The target was a bacterial protein containing a polymerase nucleotidyl transferase domain. Its site comprised one face of a helix, the loop and strand that follow it, and a neighbouring stretch carrying a tryptophan and acidic side chains.

Target sequence: MGEDVVQVMVERIVRQFRPVRIILFGSRARGEAGRWSDVDLLVVLPEVRDKRQAMVEILRALSDLPVCKDVVVTTPEEIARRGHLMGDILRAALREGKVIYQRGVELEGG

Starting minibinder, 82 residues: QKIIDFEFDFKNDDPELIIFFIKMIKDEIKKFKKELKGKNGKDKFKIKNKFKIEVLEYMEKLSDDDFYYIRRIIKEEMKRIQ

In silico complex, binder last:
């Protein structure tokens, strides 16, 4: 149920935005989610000119899906440079998150 | 309340910018609360997602550190609204 919608989100993001990685984080990654909990995704793009605009574009692409969602955008360069120093949400996603898509790697169900 | 408390923790010391964003966020939260009133679960998803997009557009000019900090505050406030 919730997993089916998350899979649709992943497939749509991959097709339209070509991410390096997508990480599920927040209460759903911790196993603490209720029915109405947000799907929190960290979307790692290979490069991005404007992270906030990319977040908006991704959220708009998912806007018809019947789930509360939130998206944070980052890049491999930003993770390497600031992954341990960025605000609570990026650090939390990198430490506690579950990789649900990785470019060039087929992940087991997930 | 919690948004106001976090004003004093902003690391980019541009108080006019910070005051502007707090005012804008407070106004958007008021609109969001009104729009949620009486809505069911499916309509709530659309309203919450629209609100998140609008808030991101208002925060476009913030530094990355301030953006992530304020975003966390907004998520906590939205949990209270349900």
């Amino acid at each position: 149920m919730g997993e089916d919608v998350v899979q649709v989100m992943v497939e749509r993001i991959v097709r339209q935005f070509r991410p390096v990685r997508i990480i599920l984080f927040g209460s759903r990654a911790r196993g603490e989610a209720g029915r109405w909990s947000d799907v929190d995704l960290l979307v790692v793009l290979p490069e991005v000119r404007d992270k906030r605009q990319a977040m908006v574009e991704i959220l708009r692409a998912l806007s018809d899906l019947p789930v509360c969602k939130d998206v944070v955008v980052t890049t491999p360069e930003e993770i390497a440079r600031r992954g341990h120093l960025m605000g609570d949400i990026l650090r939390a996603a990198l430490r506690e998150g579950k990789v649900i898509y990785q470019r060039g790697v087929e992940l087991e169900g997930g | 309340q919690k948004i106001i408390d976090f004003e004093f923790d902003f690391k980019n010391d541009d108080p006019e910018l910070i005051i502007f964003f707090i005012k804008m966020i407070k106004d958007e939260i008021k609109k969001f609360k009104k729009e949620l009133k009486g809505k069911n679960g499916k309509d709530k998803f659309k309203i919450k997602n629209k609100f998140k997009i609008e808030v991101l557009e208002y925060m476009e000019k913030l530094s990355d550190d301030d953006f992530y900090y304020i975003r966390r505050i907004i998520k906590e406030e939205m949990k209270r609204i349900q």

All structures and binding outcomes described here were computed, not measured.

The binder initially engaged the site through its second and third helices. Helix 2 ran from the target's Trp36 and Pro66 loops to the hydrophobic helix face at Met55, Val56 and Leu59. Helix 3 added aromatic packing and salt bridges, including those to target Arg52 and Asp70. Each design below made substitutions in the baseline, the best binder up to that point.

The first design was Asn49Phe/Arg71Val. Asn49, in helix 2, had hydrogen-bonded to the backbone of target Val67 and Lys69, while Arg71, in helix 3, paired with target Asp70. The design scored far below the baseline and could not be placed reliably. Neither new side chain can make those polar interactions, though either loss could have been responsible.

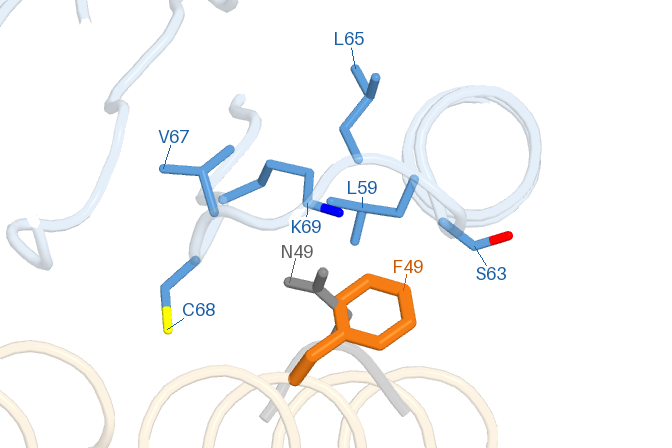
Asn49Phe near target Val67 and Lys69, with the old side chain gray, the new one orange and target residues blue. Each close-up shows one of several predicted models, with close polar atoms joined by dashes; the discussion ignores those that don't recur across predictions.

Asp64Tyr replaced a helix 3 aspartate that formed salt bridges with target Lys51 and Arg52 but also lay near target Glu78. Predicted affinity fell sharply, leaving no dependable pose. Pairing with the basic residues probably outweighed any repulsion from the glutamate.

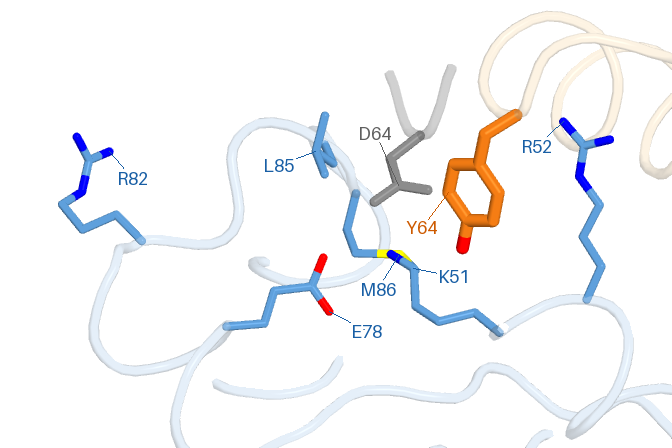
Asp64Tyr with target Lys51, Arg52 and Glu78.

Arg72Gln altered a helix 3 residue that had no persistent contact with the target. It scored below the baseline, and its placement was uncertain. The contacts did not explain this result.

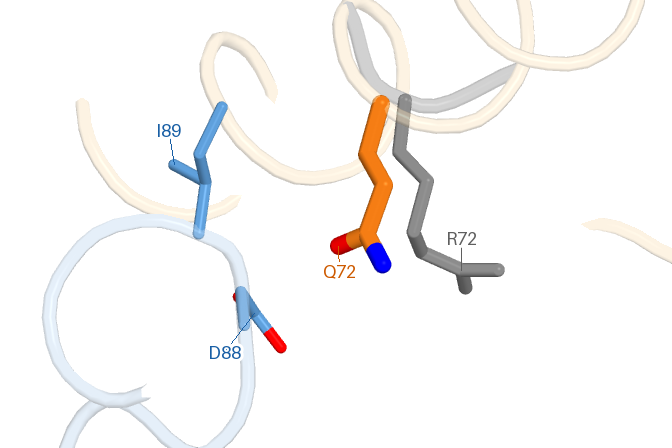
Arg72Gln with target Asp88 and Ile89.

Phe45Asn/Glu60Leu changed widely separated parts of helix 2. Phe45 had rested against target Trp36 and Pro66 through Cys68; Glu60 had made a backbone hydrogen bond to target Arg52 while sitting near the like charge of target Asp50. Predicted affinity rose, and this became the baseline. Asn45 hydrogen-bonded to the backbone of target Pro66, and Leu60 kept its backbone bond while packing against target Arg52 and Gln53. Better backbone pairing, added packing or relief of repulsion could each have helped.

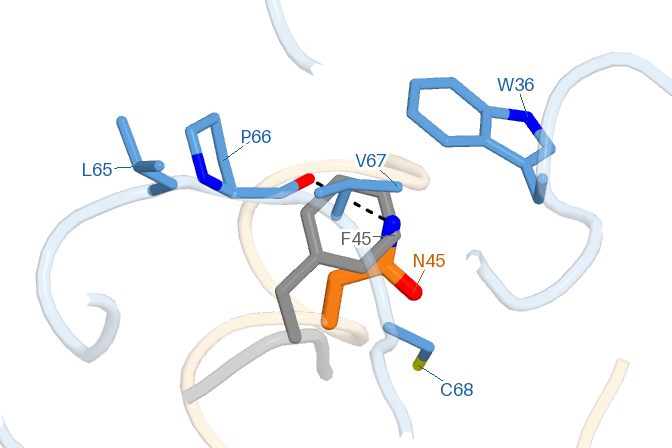
Phe45Asn beside target Trp36, Pro66, Val67 and Cys68.

Lys42His/Lys61Val removed helix 2 lysines, the former lying against target Trp36 and Pro66, the latter only grazing target Arg52. The pair scored far below the baseline, with no trustworthy pose. The modest original contacts offered no clear reason for so large a drop.

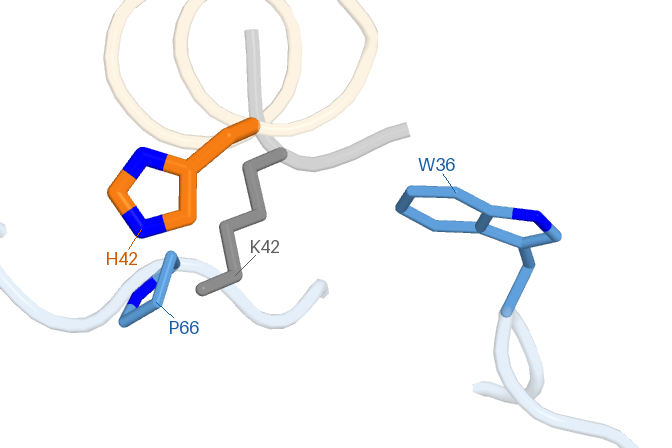
Lys42His with target Trp36 and Pro66.

Glu57Asp/Leu60Lys shortened the helix 2 partner of target Arg60 and replaced the leucine lying against target Arg52 and Gln53. Predicted affinity fell. Asp57 retained the salt bridge, while Lys60 kept the backbone bond but traded its packing for a hydrogen bond to target Gln53. That trade may have been unfavorable, although the shorter acid could also have contributed.

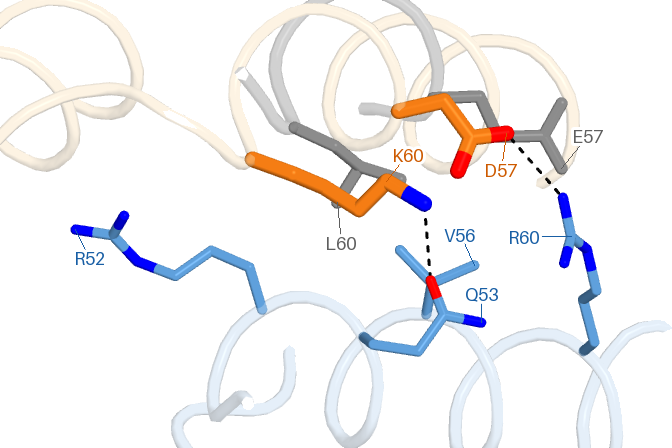
Glu57Asp/Leu60Lys with target Arg52, Gln53, Val56 and Arg60.

In Gly41Phe/Ile53Ala, both in helix 2, the glycine had scarcely reached target Trp36, and the isoleucine had leaned on target Leu59 and Arg60. This design scored below the baseline and lacked a well-defined pose. Alanine was perhaps too small to cover that patch, but its effect could not be separated from the phenylalanine's.

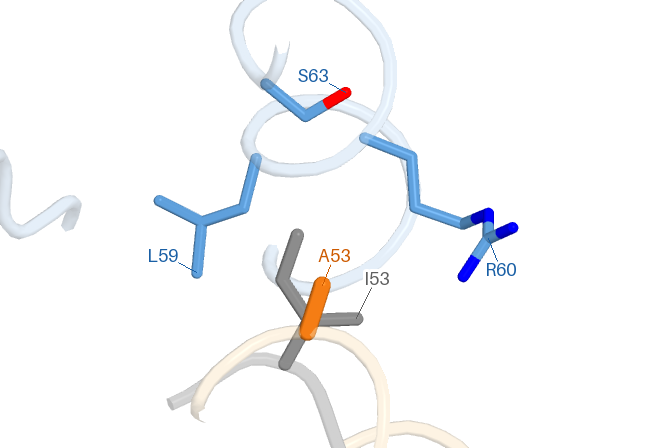
Ile53Ala with target Leu59, Arg60 and Ser63.

Leu60Lys/Lys61Glu revisited the leucine on target Arg52 and Gln53, along with the adjacent lysine that brushed Arg52. Predicted affinity dropped. Lys60 still packed against target Arg52 but no longer against Gln53, and Glu61 remained peripheral. Both designs containing Lys60 had lost ground, suggesting a preference for leucine, though neither isolated it.

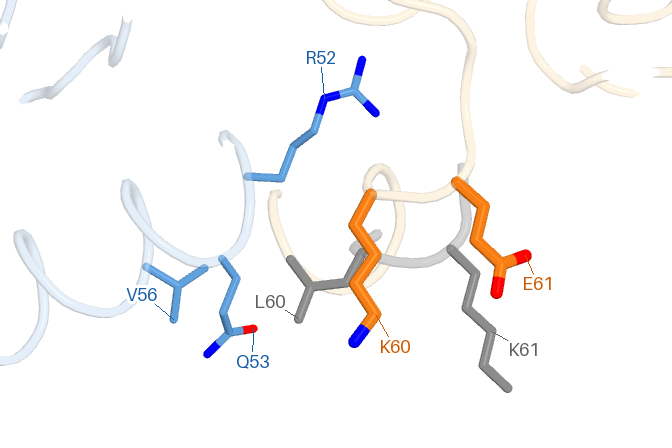
Leu60Lys/Lys61Glu with target Arg52, Gln53 and Val56.

Gly41Arg put a long side chain where glycine had made only glancing contact with target Trp36. It scored above the baseline and was carried forward. Arg41 lay against the tryptophan, whose aromatic face suits both an aliphatic stem and a positive charge, and this contact probably explained the gain.

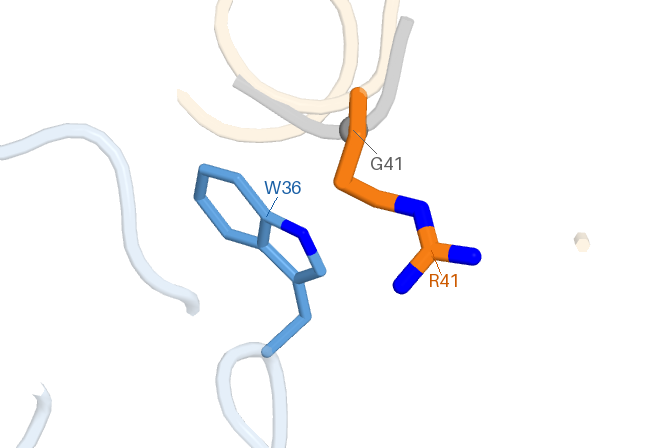
Gly41Arg beside target Trp36.

Lys42Val replaced a lysine that touched target Trp36 and Pro66 but sat near positively charged target Arg35. Predicted affinity was essentially unchanged, so the baseline kept lysine. Valine preserved the packing, suggesting that this position needed no charge.

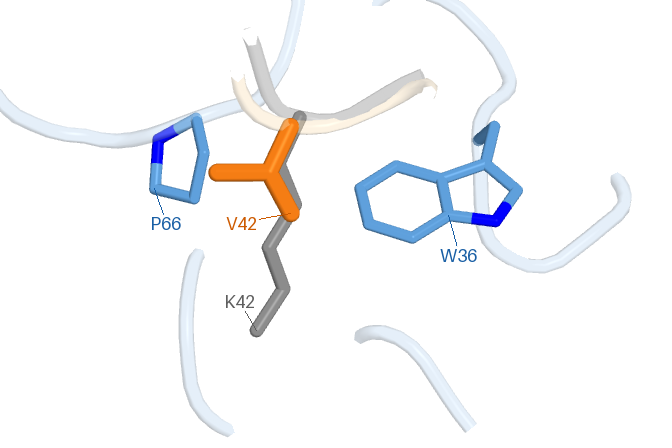
Lys42Val with target Trp36 and Pro66.

Lys75His changed a helix 3 residue that formed a salt bridge with target Asp70. The design scored about level with the baseline and was not adopted. His75 only skimmed target Asp38 and Asp70, so this salt bridge appeared dispensable.

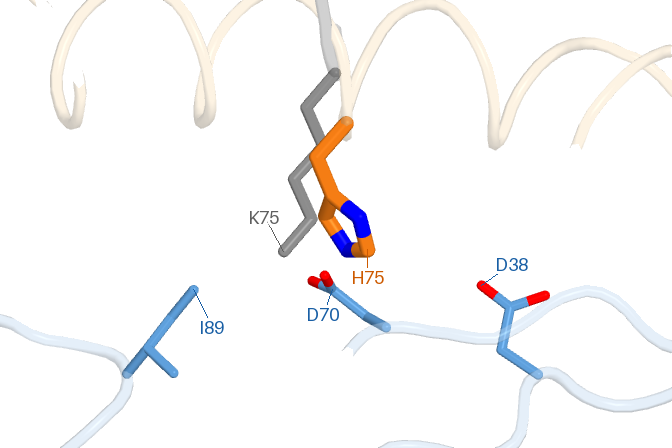
Lys75His with target Asp38 and Asp70.

Phe67Met exchanged the helix 3 ring seated on target Arg52 and Met55 for a flexible hydrophobic chain. Predicted affinity fell steeply, and no reliable pose emerged. Hydrophobicity alone seemed insufficient; the ring's broad, rigid shape probably mattered.

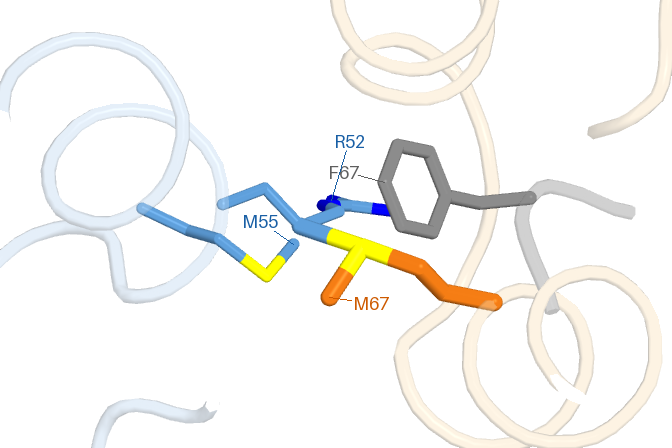
Phe67Met with target Arg52 and Met55.

Leu56Met/Phe67Glu altered the same ring together with a helix 2 leucine that also touched target Met55. It scored far below the baseline, without a convincing placement. Putting a charge in place of the ring was a plausible cause, although Met56 was not tested alone.

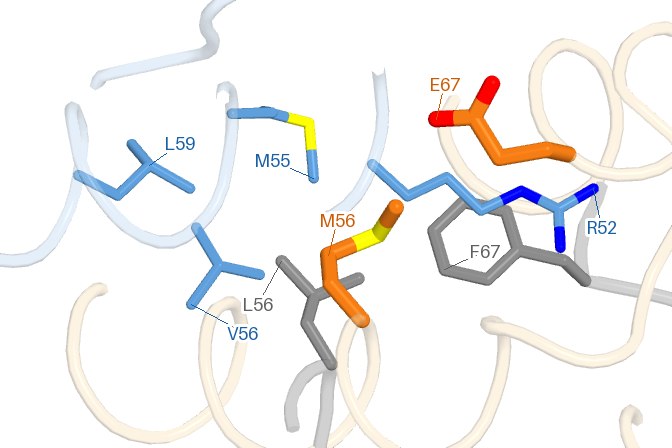
Leu56Met/Phe67Glu with target Arg52, Met55, Val56 and Leu59.

Lys46Leu/Ile53Val involved helix 2 residues then resting on target Pro66 and Leu59, respectively. Predicted affinity rose, and both substitutions entered the baseline. Leu46 reached target Asp64 as well as Pro66, and Val53 met target Leu59 and Arg60. Binder Glu57 and Leu60 gained packing against target Val56, while binder Leu56 lost its contact with target Met55. The helix may have settled more favorably, but similar Val56 contacts had appeared with Lys42Val without benefit.

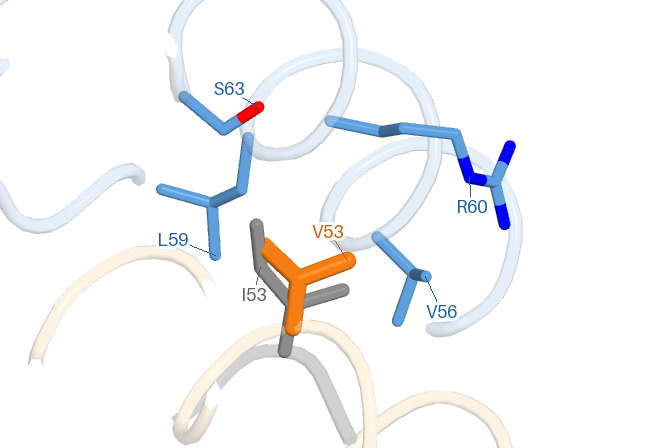
Ile53Val with target Val56, Leu59 and Arg60.

Arg41Leu/Leu46Tyr replaced the arginine on target Trp36 and the leucine on target Asp64 and Pro66. The result scored far below the baseline, and its binding geometry was unresolved. Losing the arginine's interaction with the ring, crowding the loop with tyrosine, or both might account for this.

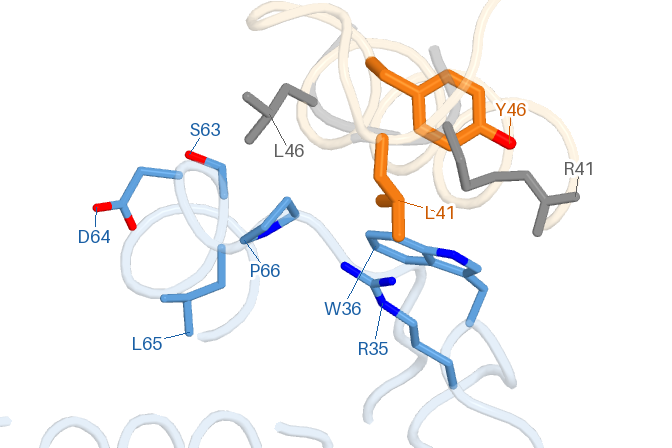
Arg41Leu/Leu46Tyr laid onto the earlier design's pose, with target Trp36, Asp64 and Pro66.

Leu60Arg/Phe67Asp introduced charges where leucine had covered target Arg52, Gln53 and Val56, and phenylalanine had covered target Arg52 and Met55. Predicted affinity fell a long way, with no credible pose. Lost nonpolar packing was the likely reason, consistent with the large drop in every design lacking Phe67.

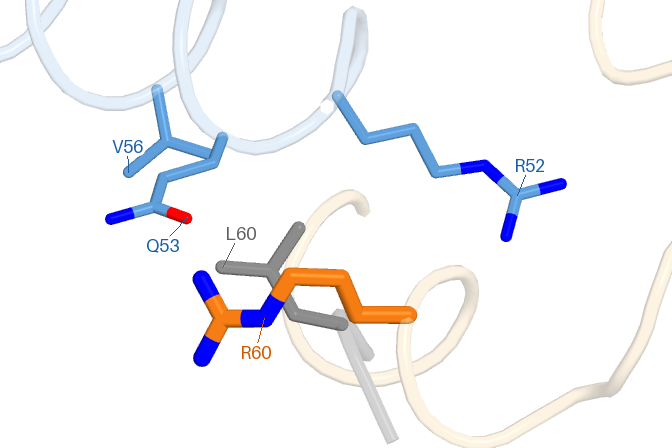
Leu60Arg with target Arg52, Gln53 and Val56.

Met59Val/Met78Leu changed a helix 2 methionine that just reached target Arg52 and a helix 3 methionine with no lasting target contact. It scored above the baseline and replaced it. Val59 stayed marginal and Leu78 made no steady contact, so the interface did not explain the gain; an effect on the binder's own packing was possible.

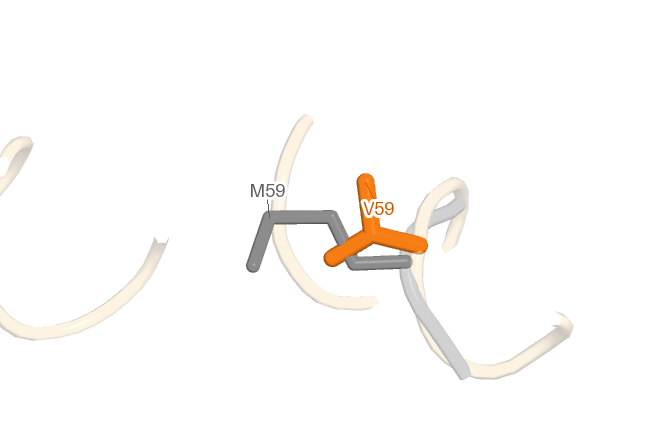
Met59Val, with no target residue close enough to be drawn.

That design was the best overall, scoring far above the start with a confidently predicted interface. It carried Gly41Arg/Phe45Asn/Lys46Leu/Ile53Val/Met59Val/Glu60Leu/Met78Leu.

Final sequence: QKIIDFEFDFKNDDPELIIFFIKMIKDEIKKFKKELKGKNRKDKNLIKNKFKVEVLEYVLKLSDDDFYYIRRIIKEELKRIQ

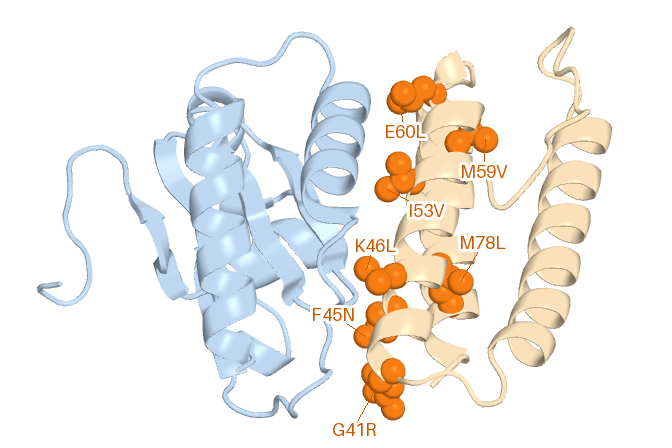
The final complex, with the target pale blue, the binder pale orange and side chains that differ from the start as orange spheres.

Taken together, the predictions favored a binder that met the target's loop backbone with hydrogen bonds and its helix with nonpolar packing. At the loops, that meant arginine at binder position 41 against target Trp36, asparagines at 45 and 49 along the backbone, and leucine at 46 beside target Pro66. Against the helix, the favored binder had valine at 53, leucine at 60 and, most clearly, phenylalanine at 67. Around these, binder Glu57, Asp64 and Arg71 complemented target Arg60, Arg52 and Asp70, respectively. Support for binder Arg41, Asp64 and Phe67 came from single substitutions, whereas the other interface preferences rested on paired changes.

The predictions tolerated valine at binder position 42 and histidine at 75. They argued against replacing the binder's Phe67, even with methionine, or giving up its Asp64 or Arg72. With less certainty, they also disfavored charge at 60, alanine at 53 and bulky aromatics at 46 or 49.